# Shaping a minibinder against Immunity protein 26

A tryptophan in a loop of Immunity protein 26, from Flavobacteriaceae, marks the site studied here, a surface where nonpolar side chains lie among charged ones. The binder was a helical protein of 93 residues. All structures and binding effects described below were computed, and none was measured.

Target sequence, possibly one domain of the protein: MTRKKIELGDIFELKIIKGFIYLQCVNIPEDKTQVELIRVYYDIHRTRPSDFTLIQKSSYFYIGFVLQAASNKKIIEKVCNIPIEKDFELPRYFRTKNLSGDGWHIVDAIAWKRQSFKKLNNNQKQLSPWGIWNDTLIKERMNNGWKLENWDI

Starting binder: MKKFEKILKLLKKFVKKEMKELKKELSSLKGLSKEELENIFDSKQGDIIYRVFSESEKFFDQLDDEDDIWEIIYEVVSFFNKLTRKAIKKLLK

Computed backbone of the complex, before any changes:
């Protein structure tokens, strides 16, 4: 069976303990040293939705994820494709905690630079985590109710 | 040993080296909770993983099958997460 290539807008289902969550591919880098960027929708569904456009009503965050490999391993299942919005802008900036846990770094993913902040303003708190999560980490955090809103110091 | 397995083993060695240095820095910070340690490893993960991949670009060029590259990247990320869990467990003792 030929493995199917990931496309922008592809929606994947990931089974977690509390139900099903949905991921959307929003970037496929040409650089082989980088990974896909996905949206992780917060809403947990007890059963697969009959209309996948309802998934887009959920809030979400972005994360790096090795989407093609996870699909090849059948850890996730493609369920549809919903085209990316025309006004979509690929996130450039991300945030992470500093080494001591008492402050933040904002990471410029294009310039490969970071800037330190003791506290973030409201716009900066909307930045998604810097890094690459695997399927196990996504499942763990979503089962535990992780959100950008509760990701603080 | 197949080229895939040799490259994967080498990249895991790079991850181990980076994790050893991070663990050394964290051992000087006594009294950290599990949550604080998780946050610190999360904060460093992107930098470590992307550095390993950037330094390994020439090895990816040696692979014929694009799916093998994706598989190596997946396994390296998974290995980092495994090492993180082990390191946190050890640092909490």

Each step altered the incumbent, the best design so far, and was compared with it. Substituted residues belong to the binder, and the partners they touch belong to the target.

## Step 1: Position 66

The first substitution, in helix 3, was glutamate 66 to aspartate. Glu66 had formed a salt bridge with the target's Lys5. Predicted affinity was essentially unchanged, and the starting design remained the incumbent. The shorter acid lost the bridge and only grazed Lys32, suggesting that this ion pair contributed little.

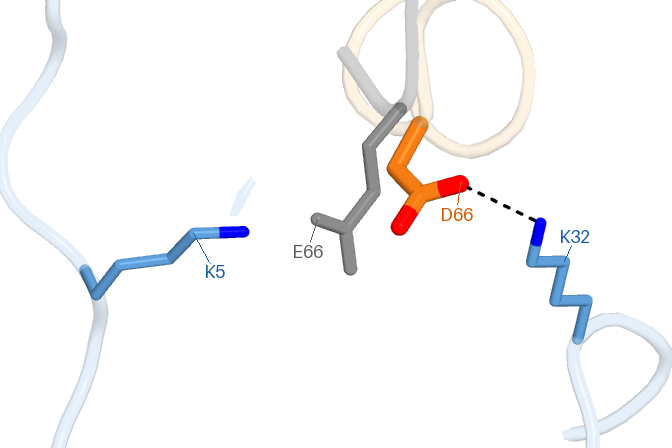
Glutamate 66 to aspartate near Lys5 and Lys32, with the old side chain gray, the new one orange and target residues blue. Each close-up shows one of several predicted models, with close polar atoms joined by dashes; the text counts only contacts that most of the models share.

## Step 2: Position 46

In helix 2, glycine 46 to phenylalanine placed a ring where the binder had just brushed Trp130 and Gly131. The design ranked about the same and was set aside. Phe46 packed against Trp112, Trp130, Gly131 and Ile132, but the binder's Asp47, Ile49 and Tyr50 lost contacts, perhaps cancelling the gain.

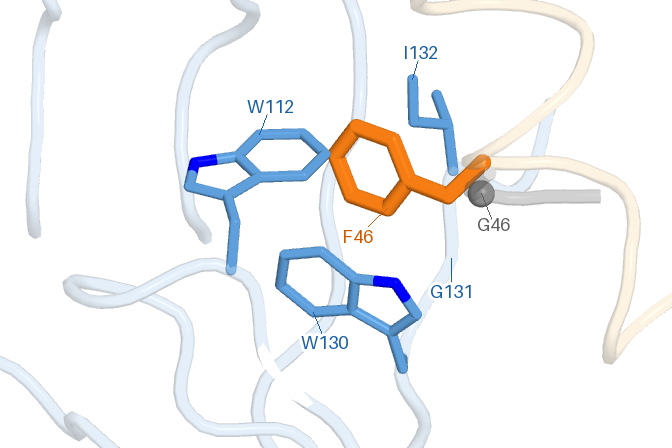
Glycine 46 to phenylalanine, with Trp112, Trp130, Gly131 and Ile132.

## Step 3: Position 57

Glutamate 57 to tryptophan replaced a helix 2 acid that rested on Thr33, close to the like-charged Asp31. The design ranked worse and was dropped. Trp57 could not be placed reliably, so the cause was uncertain, though its bulk may have suited this polar loop poorly.

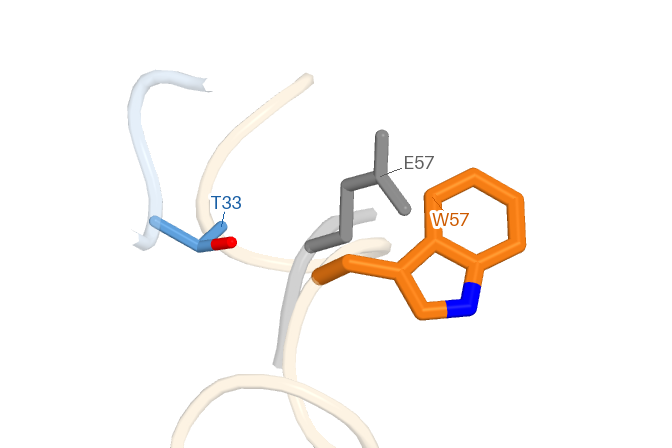
Glutamate 57 to tryptophan beside Thr33.

## Step 4: Position 45

Glutamine 45 to serine shortened a helix 2 residue that packed on Ile132 and hydrogen-bonded to its backbone. Computed binding went up, making this the incumbent. Ser45 kept the hydrogen bond, while the binder's Asp42 gained contact with Leu137, and its Val77 with Val66 and Asn134. The smaller side chain probably let the helices settle closer.

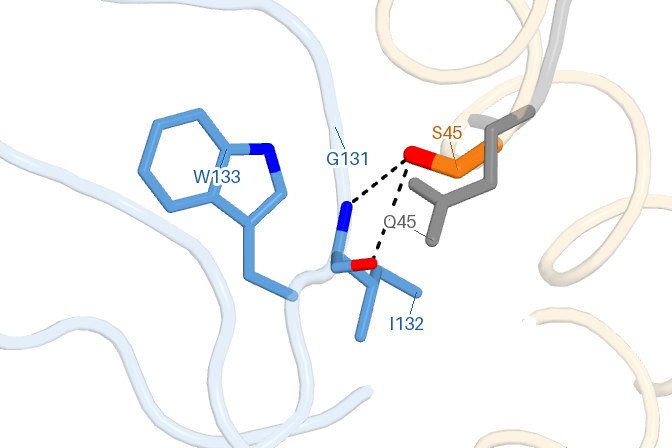
Glutamine 45 to serine, with Gly131, Ile132 and Trp133.

## Step 5: Position 74

Next came tyrosine 74 to leucine in helix 3. The tyrosine had lain against Val66, Ala69, Lys73 and Ile75 and hydrogen-bonded to Asp135. Predicted affinity was far lower, and Tyr74 was retained. The model gave no dependable position for leucine, which presumably could replace neither the broad ring nor its hydroxyl.

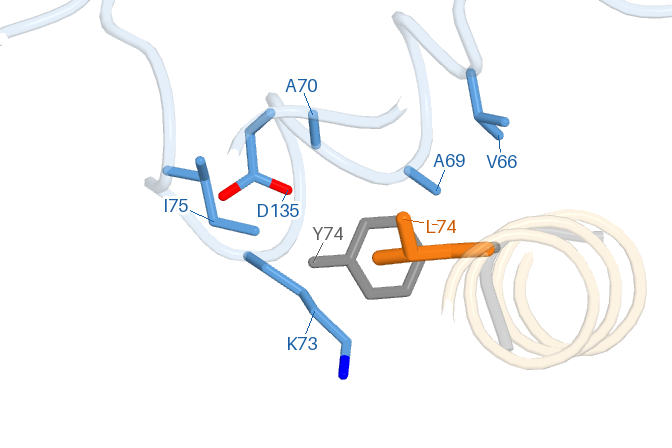
Tyrosine 74 to leucine among Val66, Ala69, Lys73, Ile75 and Asp135.

## Step 6: Position 50

Tyrosine 50 to arginine exchanged a helix 2 ring that touched Gln34, Trp112, Trp130 and Ile132. The substitution was predicted to boost binding and was carried forward. Arg50 packed only on Trp130 and Ile132, so the contacts did not explain the gain. One possibility is that its flat, charged guanidinium group suited the tryptophan ring.

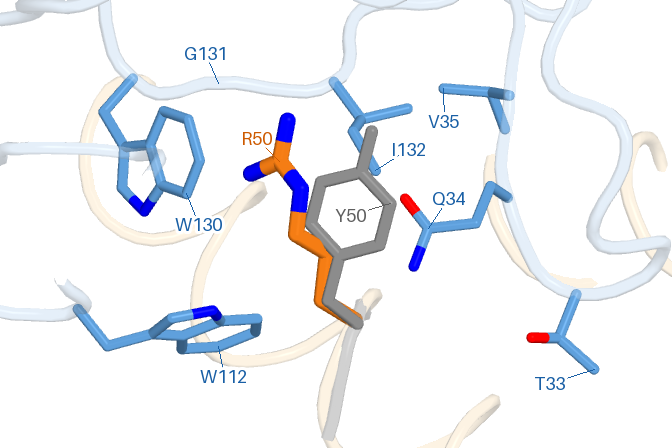
Tyrosine 50 to arginine, with Gln34, Trp112, Trp130 and Ile132.

## Step 7: Positions 50 and 53

Two helix 2 substitutions came together, arginine 50 to lysine and phenylalanine 53 to tyrosine. Arg50 had rested on Trp130 and Ile132, and Phe53 on Thr33. The design ranked far worse and was discarded. Neither new residue was modelled with confidence, and the loss could not be assigned to either alone.

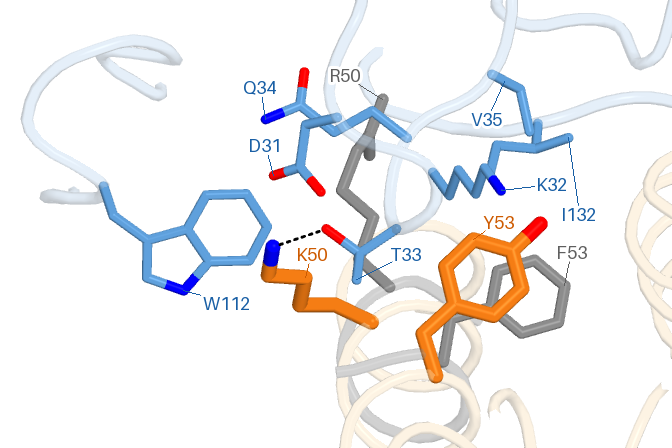
Arginine 50 to lysine and phenylalanine 53 to tyrosine, with Thr33, Trp112 and Ile132.

## Step 8: Position 46

Glycine 46 to tyrosine revisited helix 2 where it skimmed Trp130, Gly131 and Ile132. The modelled interface deteriorated, so glycine stayed. Tyr46 packed on those residues and Trp112, but the binder's Ser43 lost its hydrogen bonding to Thr96, and its Asp42 left Leu137. As phenylalanine had been tolerated, bulk alone seemed an insufficient explanation; the hydroxyl or the altered incumbent may have mattered.

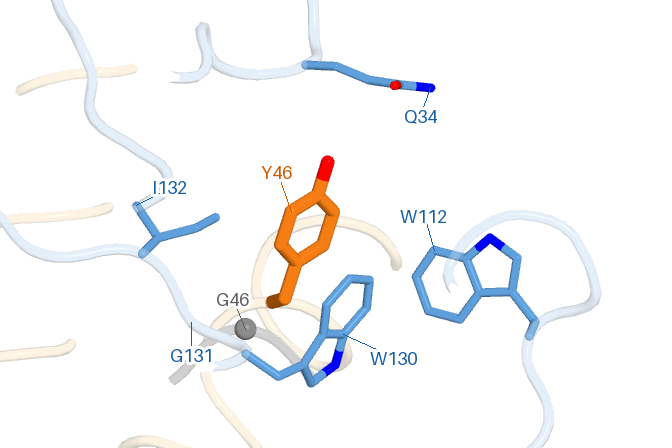
Glycine 46 to tyrosine, with Trp112, Trp130, Gly131 and Ile132.

## Step 9: Position 57

Glutamate 57 to lysine reversed the charge of the helix 2 residue lying on Thr33. This design ranked better and became the incumbent. Lys57 made only glancing contact with Asp31, and the binder's Ile73 gained packing on Thr33. A flexible positive side chain plausibly suited the nearby acid better than glutamate or bulky tryptophan had.

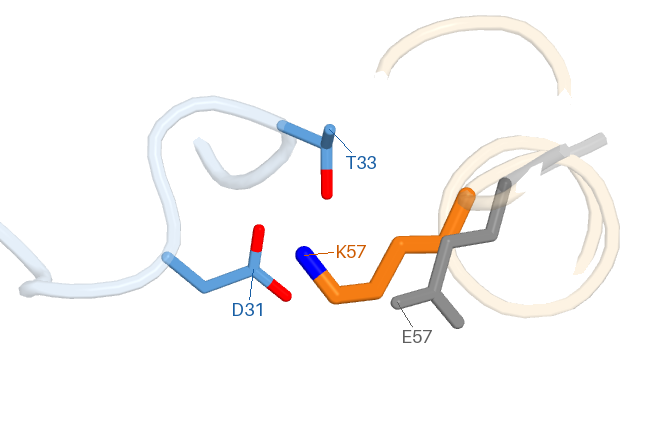
Glutamate 57 to lysine near Asp31 and Thr33.

## Step 10: Position 70

In helix 3, tryptophan 70 to lysine removed a ring that lay on Lys5, Gln68 and Ala69. Computed binding held steady, and the incumbent stood. Lys70 packed on Lys32, Val66 and Gln68, formed a salt bridge with Glu36, and hydrogen-bonded to the backbone of Lys32 and Gln34. These contacts apparently offset the loss of the ring.

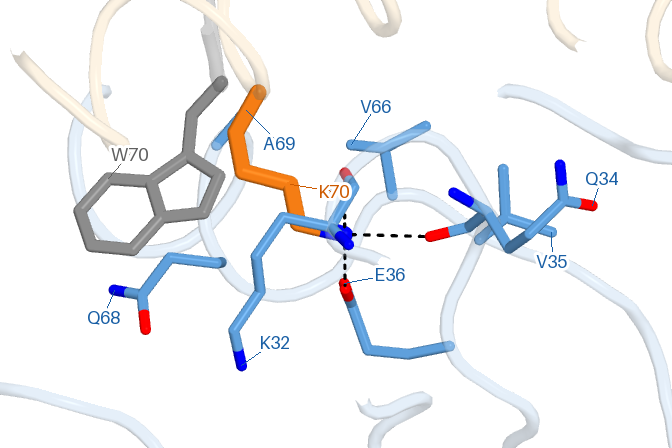
Tryptophan 70 to lysine, with Lys32, Gln34, Glu36, Val66, Gln68 and Ala69.

## Step 11: Position 39

Asparagine 39 to aspartate charged a helix 2 residue that packed on Trp151 and hydrogen-bonded to it. The ranking hardly moved, and asparagine was kept. Asp39 preserved those contacts and added salt bridges to Lys97 and Arg141, whose benefit may have been spent in stripping water from the charges.

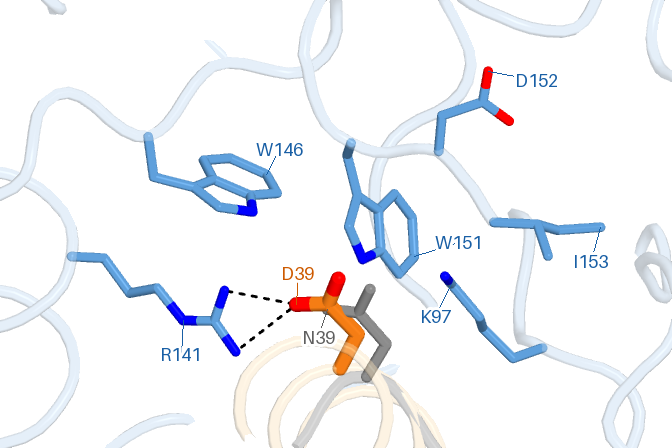
Asparagine 39 to aspartate, with Lys97, Arg141 and Trp151.

## Step 12: Position 60

Phenylalanine 60 to glutamate replaced another helix 2 ring resting on Thr33. The substitution was predicted to diminish binding greatly and was rejected. Glu60 scarcely reached Lys32 and Thr33. Losing nonpolar cover and adding an acid near the loop bearing Asp31 could both have hurt, as could weaker packing within the binder.

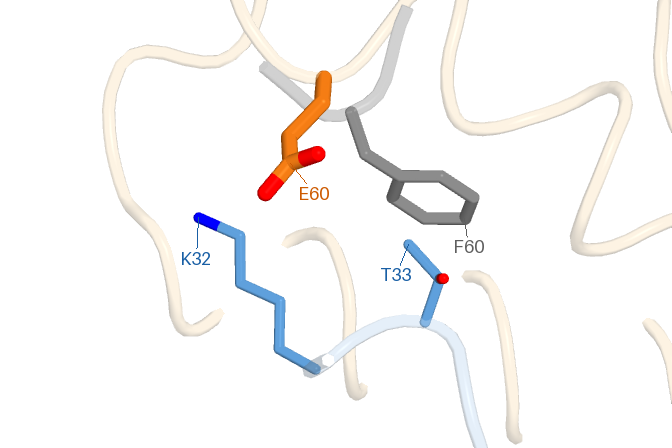
Phenylalanine 60 to glutamate beside Lys32 and Thr33.

## Step 13: Position 78

Serine 78 to aspartate altered a helix 3 residue that by then only brushed Asn134. The modelled interface improved, giving a new incumbent. Asp78 hydrogen-bonded to Asn134, probably because a carboxylate reaches farther and accepts such bonds readily. The binder's Asp42 also gained a backbone hydrogen bond to Trp133, although its Asn39 lost the bond to Trp151.

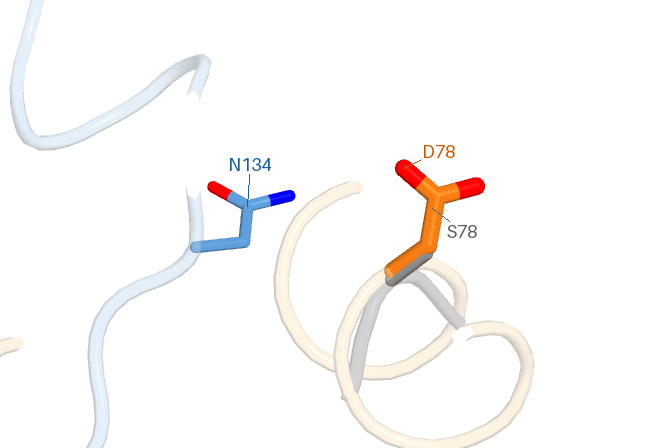
Serine 78 to aspartate beside Asn134.

## Step 14: Position 46

Glycine 46 to lysine changed a helix 2 residue whose backbone now hydrogen-bonded to that of Trp130. Predicted affinity was similar, and the substitution was not adopted. Lys46 lay along Trp130, Gly131 and Ile132, but the backbone bond disappeared, as did the binder's Asp42 contacts with Trp133. Again, a side chain here seemed to trade one interaction for another.

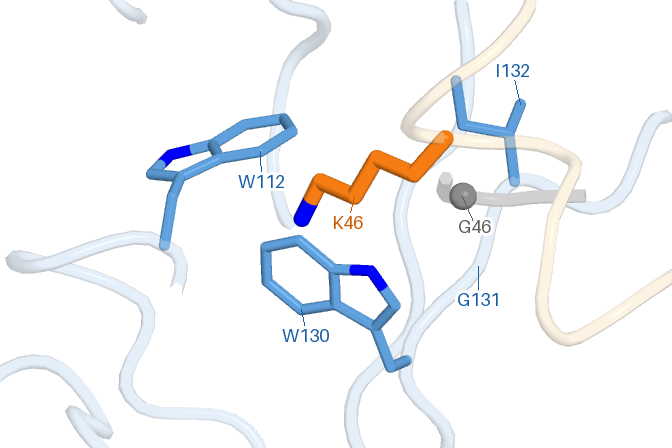
Glycine 46 to lysine, with Trp112, Trp130, Gly131 and Ile132.

## Step 15: Positions 39 and 70

Asparagine 39 to aspartate in helix 2 was combined with tryptophan 70 to glycine in helix 3. Asn39 had touched Trp151, while Trp70 had covered Lys5, Gln68 and Ala69. Computed binding went down, and both were dropped. Asp39 paired with Arg141, whereas Gly70 just grazed Val66 and Ala69. Since Asp39 alone had been neutral in an earlier incumbent, glycine was the likelier cause: unlike lysine, it left the space empty and favors helices poorly.

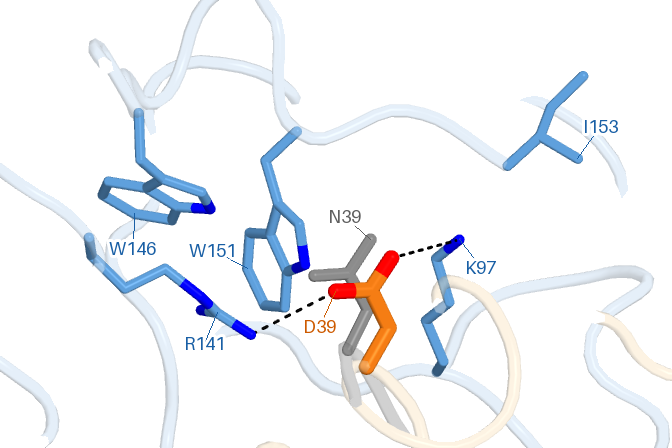
Asparagine 39 to aspartate, with Lys97, Arg141 and Trp151.

## Step 16: Positions 25 and 26

Glutamate 25 to aspartate and leucine 26 to tryptophan changed helix 1 neighbors that both touched Leu99. The design ranked level with the incumbent, which was retained. Asp25 still reached Leu99, but Trp26 found no lasting partner, suggesting that this edge of the interface was tolerant.

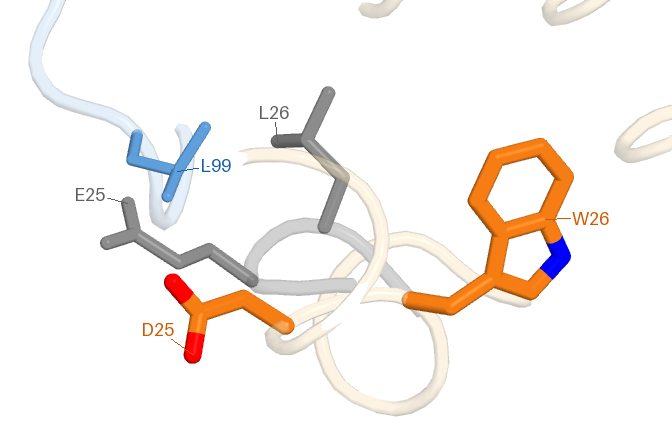
Glutamate 25 to aspartate and leucine 26 to tryptophan near Leu99.

## Step 17: Positions 42 and 54

Aspartate 42 to asparagine accompanied serine 54 to alanine, both in helix 2. Asp42 had packed on Trp133 and Leu137, with a backbone hydrogen bond to Trp133 and a salt bridge to Arg141; Ser54 had lightly touched Gln34. Predicted affinity was higher, and both were kept. Asn42 retained the backbone bond and the Leu137 contact without the salt bridge, while Ala54 made no steady contact. A neutral amide may have been easier to bury, or alanine may have stabilized the helix; the effects were not separated.

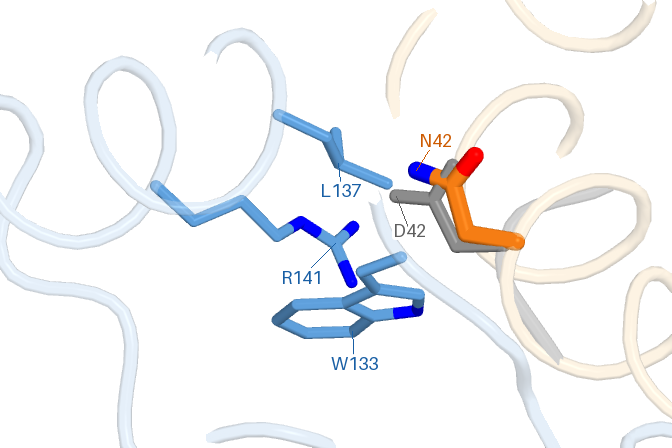
Aspartate 42 to asparagine, with Trp133, Leu137 and Arg141.

## What the target wants from a binder

The design from step 17 was the best overall, ranking far better than the start with a confidently predicted interface. It carried Asn42, Ser45, Arg50, Ala54, Lys57 and Asp78.

Final binder: MKKFEKILKLLKKFVKKEMKELKKELSSLKGLSKEELENIFNSKSGDIIRRVFAESKKFFDQLDDEDDIWEIIYEVVDFFNKLTRKAIKKLLK

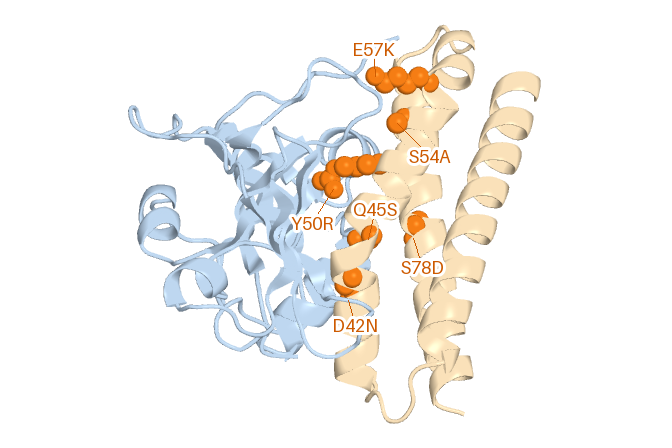
The final complex, with the target pale blue, the binder pale orange and side chains that differ from the start as orange spheres.

The predictions favored a close fit of helix 2 against the target's loop from Trp130 to Trp133, with a small polar residue at binder position 45, glycine at 46 and arginine at 50. Farther along, they favored phenylalanine at 60 on the target's Thr33 and a positive side chain at 57 near its Asp31. Asn42 and Ala54 were supported only as a pair.

On helix 3, they favored tyrosine at 74, covering the target's patch around Val66 and bonding to Asp135, and a hydrogen-bond acceptor at 78 that reached Asn134. Position 70 appeared to need a substantial side chain, with tryptophan or lysine serving.

The changes to avoid, by the same predictions, were leucine at 74, glutamate at 60, tryptophan at 57, tyrosine at 46, Lys50 together with Tyr53, and probably glycine at 70. Extra packing at 46 and extra salt bridges at 39 brought no computed gain.